# A minibinder on the strands of a bacterial DUF1842 protein

The surface this binder covers is a set of β-strands and connecting loops, mostly near the N-terminus of a bacterial DUF1842 domain-containing protein. The strands offer backbone hydrogen bonds and hydrophobic isoleucine, leucine and valine side chains. The 78-residue minibinder pairs its own strands with them and rests its helices against them.

Target sequence: MGAISITGKSVGATSLKLTAGKITKTVPITVLSRNLLSYGPAEGNGLTATVNTDGSLHVTGAAARQWAGLVWTFPCPVQGTVILRSPTFIAGLTASVKFLDAKGHQLGGQAVSGSNAVAIPAGTVSLRFEILSSEATPTAKDGDFRVQLESGDTAHEWMRPDNTSLRGGGVN

Starting binder sequence: MSKEITIEFDSEEELEIFLLLLARIKGTEADEKGKPTRIIIPPDKTYTVDPEKFEDLYRRFKKLFEKNGGKYNIVFDP

Structure prediction before any mutation:
């Protein structure tokens, strides 16, 4: 019994090249991430984020005040339940995801790093990923975040998001 | 680093049959002639062509399948 099967190992784009003598055909391949976040370079409120080669975030600086930091807003990619984990984090900074309605107002609930899975509220059209200082007197940071938002209630191994070029900004 | 996978066929006919089989894999976009234009692989999934549903194409390609132990496992590591 013959079979053709395909599996993606790492997130990204590549191609399948098929040849027969001088004939060449190329089929583009995209391997999608389970990491639902979108993020990228950001600067604001005393913090700077850059994207590491592996797609994680490198965060430097000192937040201007407690609960100030960096945000990225992007369309909500799924319905149902999501879970947020940060297998690599920076002490004194928190990672969370808020659910926004069409007017940009926060709906009930939020996904937080280290918490249980959260149902996405009805009416959610976009997500806001936040990295904020939890310190009453923020200190200088220089470290990496590997943060992953997934569908379902079970966290899996971290992989980079599909989009690491979304420019972020500051939030009060 | 992206890694392109190359498959070499003995004839253009075998290549074209292989393209038609690829177009049947879930996640494959195809043009109006049934030729694949791109393949999108979701996370944590392996897709397989169902040989019973595509028996005519499978029979025409049977010799290639037998040479490769009856399977082509293609792993993309972009």
């Amino acid at each position: 019994m013959g079979a053709i099967s395909i599996t993606g190992k790492s997130v990204g784009a590549t191609s399948l090249k098929l040849t027969a003598g001088k004939i060449t055909k190329t089929v583009p391949i995209t391997v999608l991430s389970r990491n639902l976040l979108s993020y990228g370079p950001a600067e604001g409120n005393g913090l700077t984020a850059t994207v590491n080669t592996d797609g994680s975030l490198h965060v430097t600086g000192a937040a201007a005040r407690q609960w100030a930091g960096l945000v990225w807003t992007f369309p909500c990619p799924v319905q149902g339940t999501v879970i947020l984990r940060s297998p690599t984090f920076i002490a004194g900074l928190t990672a969370s995801v808020k659910f926004l309605d069409a007017k940009g107002h926060q709906l009930g609930g939020q996904a937080v790093s280290g918490s249980n899975a959260v149902a996405i509220p009805a009416g959610t059209v976009s997500l806001r990923f936040e990295i904020l200082s939890s310190e009453a007197t923020p200190t200088a940071k220089d470290g990496d975040f590997r943060v992953q938002l997934e569908s379902g209630d079970t966290a899996h191994e971290w992989m980079r998001p599909d989009n690491t070029s979304l420019r972020g900004g500051g939030v009060n | 680093m992206s890694k392109e996978i190359t498959i070499e066929f003995d004839s253009e006919e075998e290549l074209e049959i292989f393209l038609l089989l690829l177009a049947r894999i879930k996640g494959t976009e195809a043009d109006e002639k049934g030729k694949p234009t791109r393949i999108i692989i979701p996370p944590d999934k392996t897709y397989t062509v169902d040989p019973e549903k595509f028996e005519d194409l499978y029979r025409r390609f049977k010799k290639l399948f037998e040479k490769n132990g009856g399977k082509y496992n293609i792993v993309f590591d972009p």

All structures and binding outcomes here are predictions from modeling, not measurements. Every substitution is in the binder, and each mutant is made from, and compared with, the best design so far.

## Mutant 1

Is binding better after P43A + D50N + P51V, or not? Far better, the prediction says, and this becomes the best design so far.

Binder loop residue Pro43 lies against target Leu32, Ser33 and Arg34. Alanine, which has the amide hydrogen that proline lacks, forms a backbone hydrogen bond with target Leu32 and touches Met159. Likewise, binder Val51 trades proline's contact with target Met1 for a backbone bond with Gly2. Binder Asn50 only grazes the target. Freeing the backbone to pair probably explains the gain, though no substitution is tested alone.

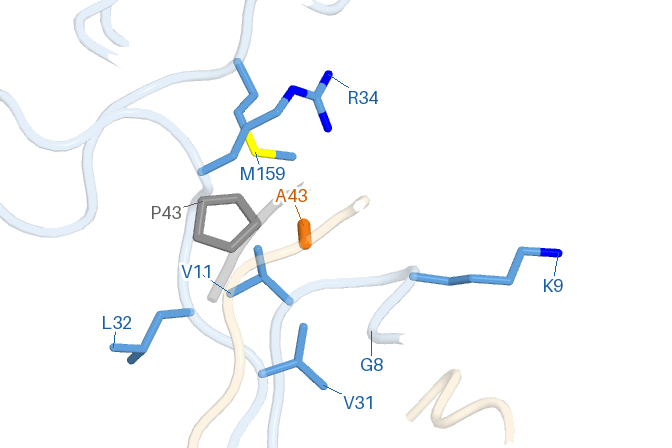
P43A near target Leu32, Arg34 and Met159, with the old binder laid onto the new pose; the old side chain is gray, the new one orange and target residues blue. Throughout, dashed lines are the polar contacts of just the one model drawn; only those that persist from model to model count as bonds in the text.

## Mutant 2

Suppose I39T + T46L were present. Would the binder be poorer? No, it is predicted to be about as good, and the pair is not kept.

In the binder's third strand, Thr39 loses isoleucine's contact with target Val27 but still touches Ile29 and pairs with Pro28 and Thr30. Binder Leu46 gives up a hydrogen bond to target Thr7, while binder Lys45 gains one, which may compensate.

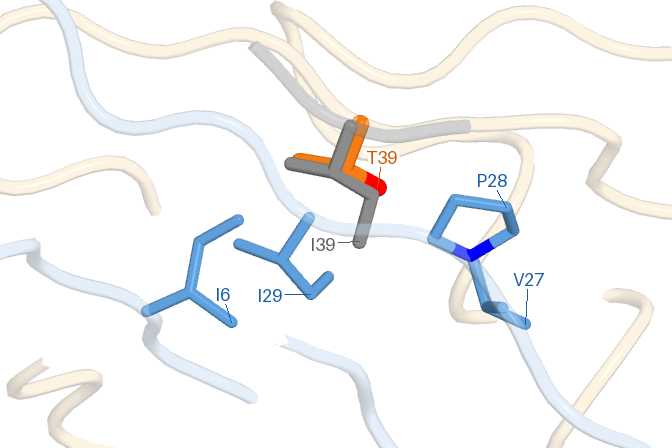
I39T beside target Val27, Pro28 and Ile29.

## Mutant 3

Does L22Y + Y72L leave binding unchanged? No, predicted binding falls sharply.

In the binder's first helix, Tyr22 presses against target Ile4, Ile6 and Leu16, where leucine made little contact. In its fifth strand, however, position 72 loses its packing on target Ile4, and binder Ile74 loses target Ile6. The new ring may crowd this hydrophobic patch, or the old ring may be missed.

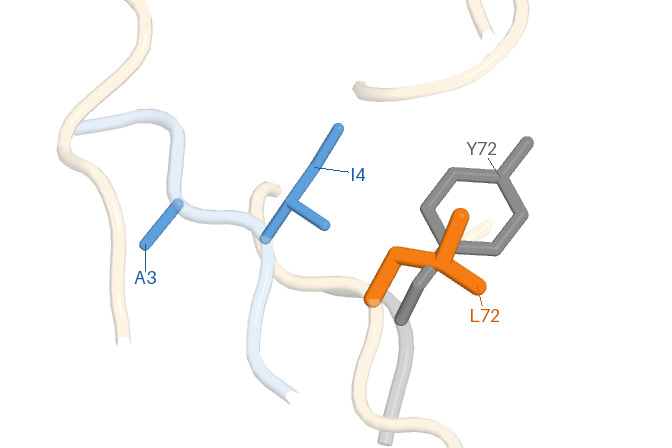
Y72L beside target Ala3 and Ile4.

## Mutant 4

What is the expected effect of I5V + P42L? It is expected to enhance binding, and this becomes the best design so far.

Binder Val5 keeps isoleucine's backbone bonds to target Ser15 and Lys17 and its contact with Leu16. In the binder's third strand, Pro42 only skims the target, whereas leucine reaches target Leu36. That added hydrophobic contact is the likelier source of the gain.

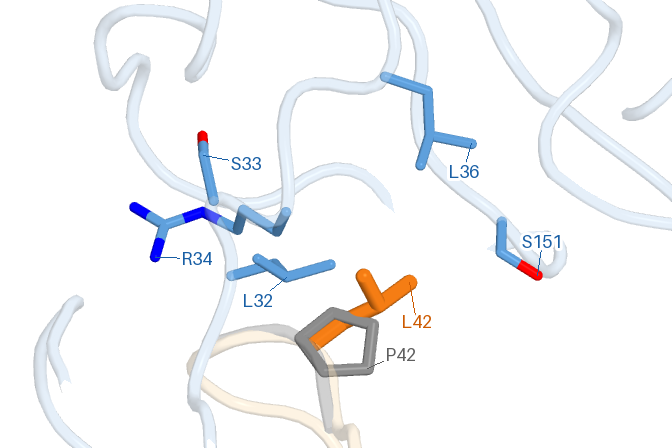
P42L near target Leu32, Arg34 and Leu36.

## Mutant 5

Does the L42E + A43P + L64A mutant lose affinity? Yes, a large loss is predicted.

Binder Glu42 no longer reaches target Leu36, and binder Pro43 forfeits the backbone bond to target Leu32 despite touching more residues. The pose also shifts. Binder position 64 has no stable target contact either way, though alanine could affect the binder's own packing.

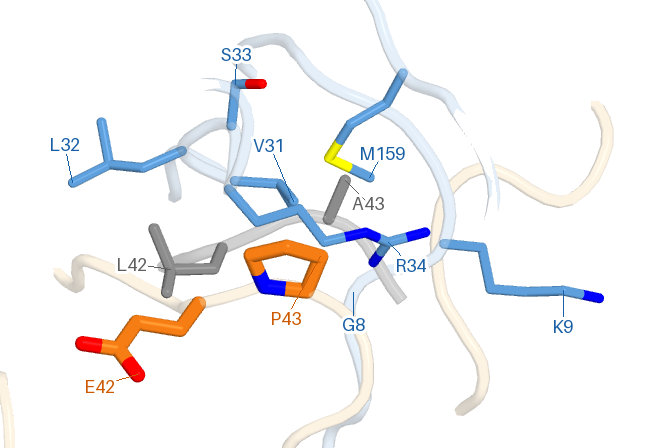
L42E + A43P near target Leu32, Ser33, Arg34 and Met159.

## Mutant 6

Is binding better after L42S + P78V? No, it is predicted to be worse.

Small, polar Ser42 loses the contact with target Leu36. At the binder's C-terminus, valine gains a backbone hydrogen bond to target Ser10 but gives up proline's contacts with Ala13, Thr14 and Val31. Either loss of packing could contribute.

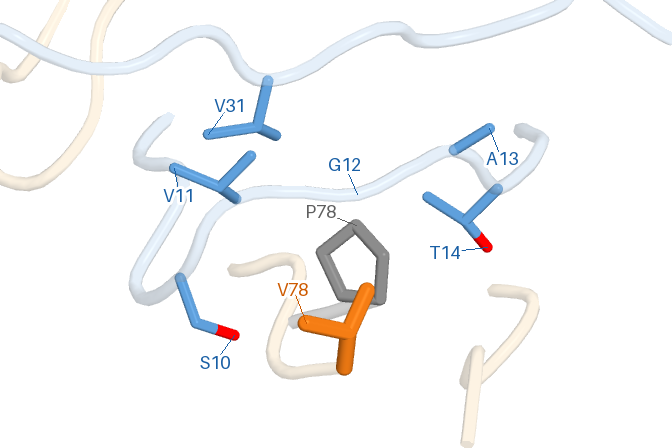
P78V beside target Ser10 through Thr14 and Val31.

## Mutant 7

Suppose E8T + I39H + V49K were present. Would binding suffer? Yes, it is predicted to be far poorer.

No reliable pose emerges, so the new contacts are unknown. Beforehand, binder Ile39 lies against target Ile6, Val27 and Ile29, binder Val49 covers target Ile4, and binder Glu8 hardly participates. Polar histidine and charged lysine plausibly suit those hydrophobic sites badly.

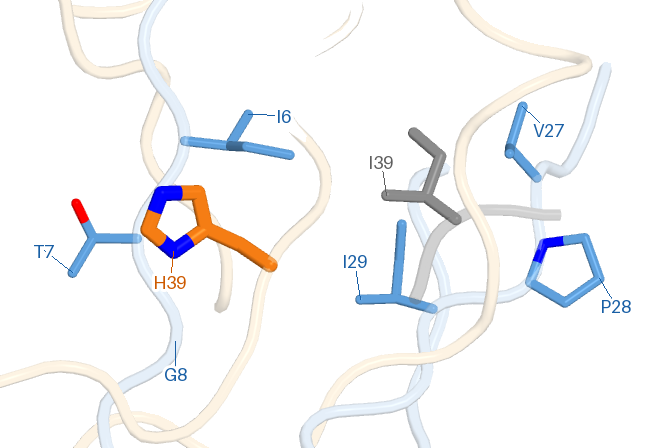
I39H, laid onto the earlier design's pose, near target Ile6, Val27 and Ile29.

## Mutant 8

Does V5F + F18I + F61V leave binding unchanged? No, modeled binding goes down.

Binder Phe5 keeps its strand pairing but touches target Thr14 instead of Leu16. In the binder's first helix, Ile18 holds target Ile4 but, unlike phenylalanine, misses target Leu18. Binder position 61 makes no lasting target contact. Poorer coverage of the two target leucines may be the cost.

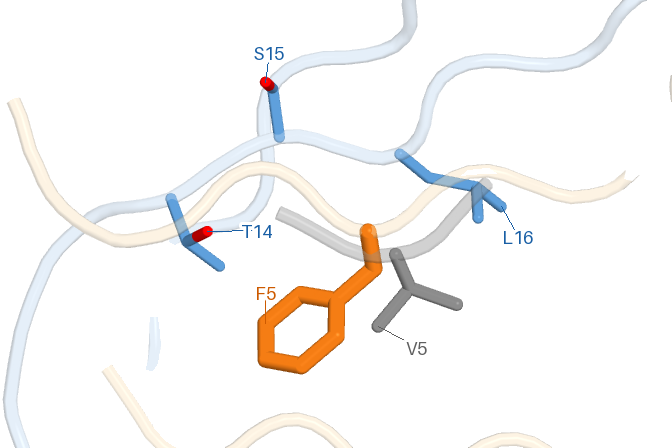
V5F beside target Thr14, Ser15 and Leu16.

## Mutant 9

What should V5Y + Y58L do to binding? It is expected to diminish it.

Like phenylalanine, binder Tyr5 leaves target Leu16 for Thr14. Binder position 58 only brushes target Met1 before and after. The repeated pattern suggests that a compact aliphatic side chain fits position 5 better than a ring.

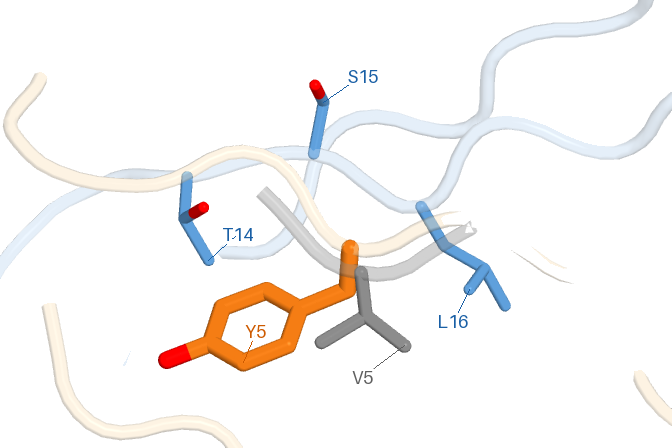
V5Y beside target Thr14, Ser15 and Leu16.

## Mutant 10

Does the F65W + P78G mutant lose affinity? No, predicted affinity is preserved, though the pair is not carried forward.

In the binder's second helix, Trp65 spreads across target Met1 through Ile4, where phenylalanine touches only Gly2. Binder Gly78 sheds proline's packing on target Gly12 through Thr14 and Val31. Gain and loss may cancel, or both may matter little.

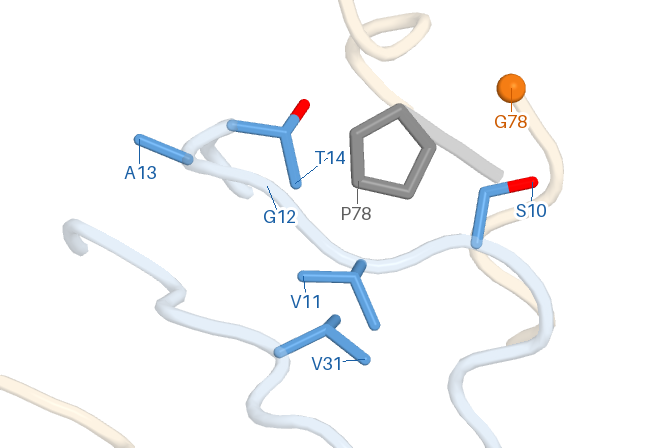
P78G beside target Ser10 through Thr14 and Val31.

## Mutant 11

Is binding better after F9H + L15V + D77Q, or not? Not better: it is computed to be worse.

Binder His9 still pairs with target Thr19 but loses phenylalanine's contact with Leu18. The shorter binder Val15 loses target Thr19 and Ala20. Binder position 77 exchanges target Lys9 and Ser10 for Ala3 and Ser5, suggesting a displaced tail. Thinner packing and that displacement could both hurt.

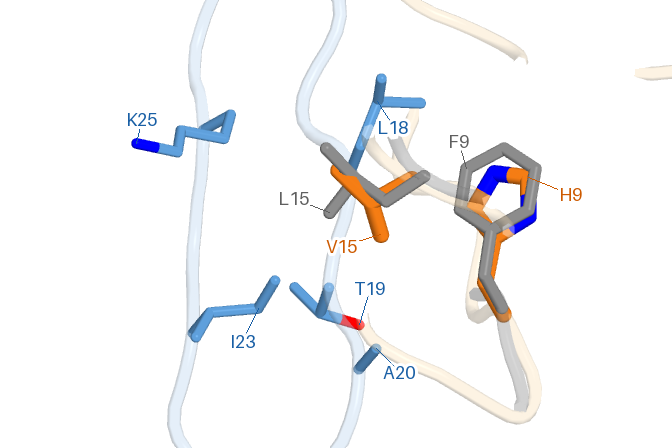
F9H + L15V near target Leu18, Thr19, Ala20 and Lys25.

## Mutant 12

With F9Y + L15P, would this be a poorer binder? Yes, according to the prediction.

Binder Tyr9 preserves phenylalanine's contacts, and binder Pro15 keeps leucine's except target Thr19. These local changes explain little. Proline may strain the binder's first helix, and packing on target Ile4 and Ile6 thins elsewhere.

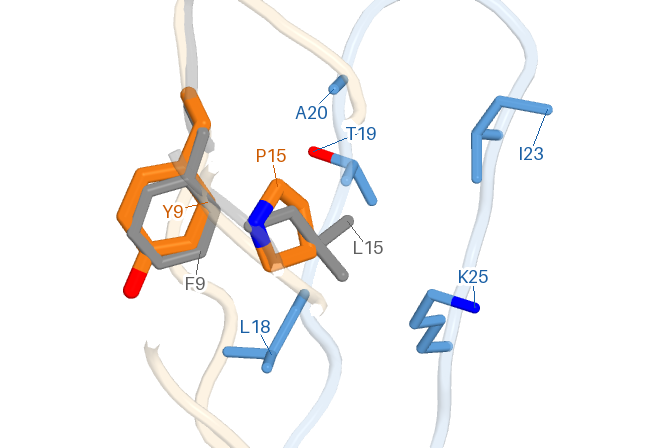
F9Y + L15P near target Leu18, Thr19, Ala20 and Lys25.

## Mutant 13

Does D44S + V49L + F61Y leave binding unchanged? Yes, predicted binding is about the same, so the best design so far stands.

In a binder loop, Ser44 replaces the salt bridge to target Arg34 with a hydrogen bond and stays paired with Gly8, so the charge seems dispensable. Binder Leu49 keeps the backbone bond to target Ile4 but loses the packing. Binder Tyr61 makes no lasting target contact.

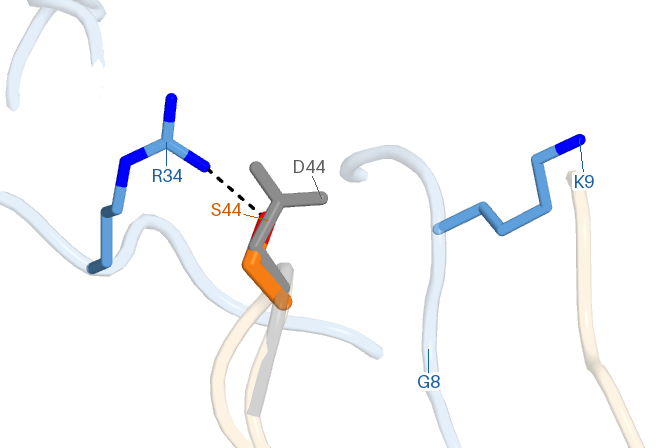
D44S beside target Gly8, Lys9 and Arg34.

## Mutant 14

What is the expected effect of V49F + Y72I? Binding is expected to weaken.

Both binder strand positions keep their backbone bonds, and both stop packing against target Ile4. Since Mutant 13 tolerates that loss at position 49, suspicion falls on removing Tyr72, although phenylalanine's bulk may also matter.

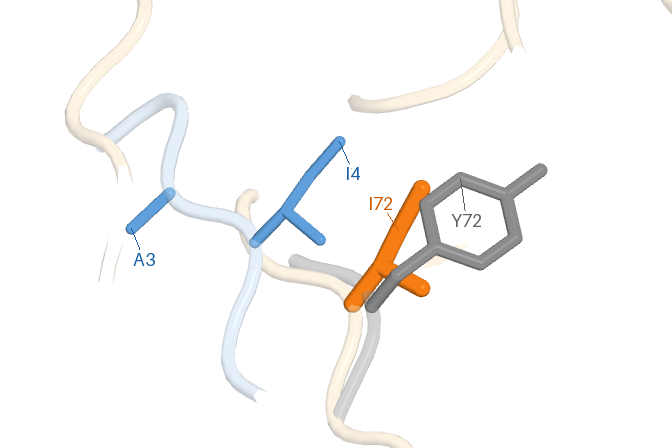
Y72I beside target Ala3 and Ile4.

## Mutant 15

Does the A23G + L42P + A43P mutant lose affinity? Yes, the modeled loss is large.

The two prolines remove the contact with target Leu36 and the backbone bond to target Leu32, echoing Mutant 5. Binder position 23 has no stable target contact, though glycine could loosen its helix.

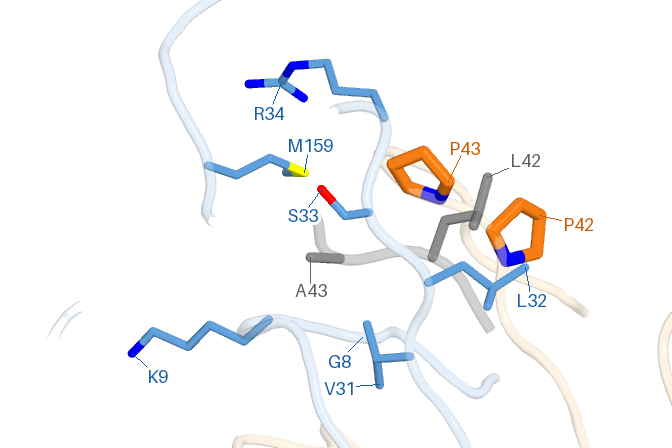
L42P + A43P near target Leu32, Ser33, Arg34 and Met159.

## Mutant 16

Is binding better after L21M + A43S + E52Y? No, it is predicted to be essentially unchanged, and the mutant is set aside.

Binder Ser43 keeps the backbone bond to target Leu32 and adds hydrogen bonds to Lys9 and Arg34. Binder Met21 still touches target Ile4, while binder Tyr52 loses a hydrogen bond to target Gly2. Position 43 apparently accepts another small residue that can pair its backbone.

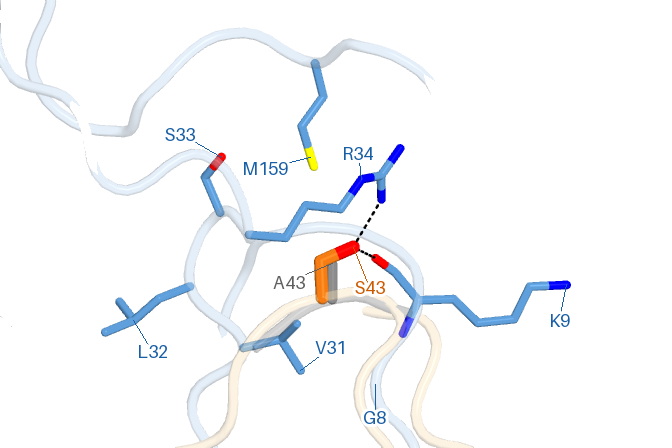
A43S near target Lys9, Leu32, Arg34 and Met159.

## Mutant 17

Suppose E4Y + I74T were present. Would the binder be poorer? Yes, weaker binding is predicted.

Binder Tyr4 loses glutamate's hydrogen bond to target Ser15 and its contact with the positively charged Lys17. Binder Thr74 stays paired with target Ser5 and Thr7 but no longer covers Ile6. Each substitution seems to remove a chemical match, one polar and one hydrophobic.

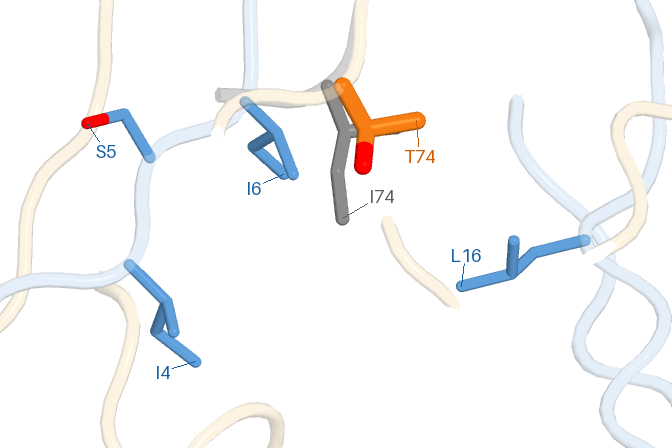
I74T near target Ile4, Ser5, Ile6 and Leu16.

## Mutant 18

Does A43P + V51L + P78V leave binding unchanged? No, predicted binding drops steeply.

Binder Pro43 again loses the backbone bond to target Leu32, and binder Leu42, though retained, loses target Leu36. Binder Leu51 touches target Gly2 without pairing with it, and binder Val78 loses target Val31. Undoing the backbone bonds gained in Mutant 1 is a likely cause.

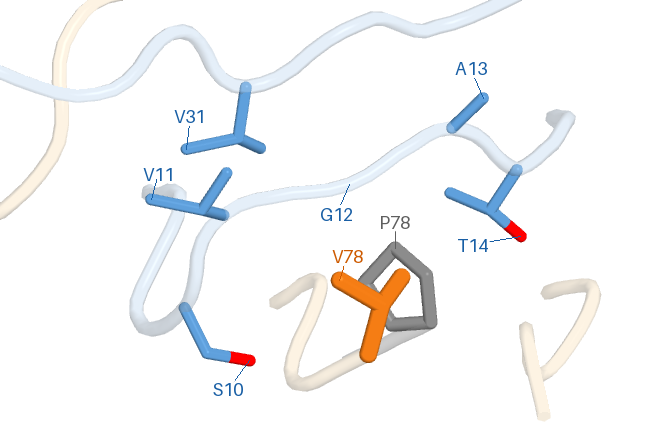
P78V beside target Ser10 through Thr14 and Val31.

## What this target wants

The best design overall is Mutant 4, which carries I5V + P42L + P43A + D50N + P51V and is predicted to bind far better than the start.

Final sequence: MSKEVTIEFDSEEELEIFLLLLARIKGTEADEKGKPTRIIILADKTYTVNVEKFEDLYRRFKKLFEKNGGKYNIVFDP

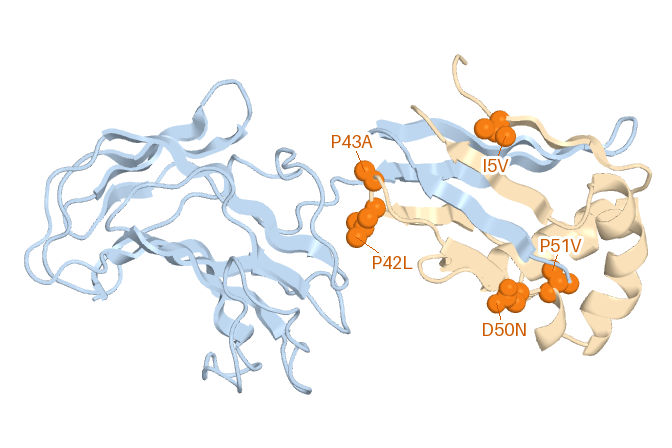
The final complex, with the target pale blue, the binder pale orange and side chains that differ from the start as orange spheres.

Because substitutions come in groups, preferences at single positions are inferences. Above all, the predictions favor extensive backbone pairing: binder positions 5, 7 and 9 with target Ser15 to Thr19; 39, 41 and 43 with target Pro28 to Leu32; and 47, 49, 51, 72, 74 and 76 with target Gly2 to Lys9. Binder position 43 suits alanine or serine, and every mutant restoring proline there fares far worse. Valine at binder position 51 supports pairing with target Gly2.

They also favor well-fitted hydrophobic side chains on the binder: Leu42 against target Leu36, Val5 against target Leu16, Phe9, Leu15 and Phe18 around target Leu18, Tyr72 on target Ile4, and Ile74 on target Ile6.

The binder substitutions they disfavor are proline at 15, 42 or 43, polar residues at 42 or 74, aromatic rings at 5, aliphatic replacements at 72, and lysine or phenylalanine at 49. Position 39 tolerates threonine, but histidine there is suspect.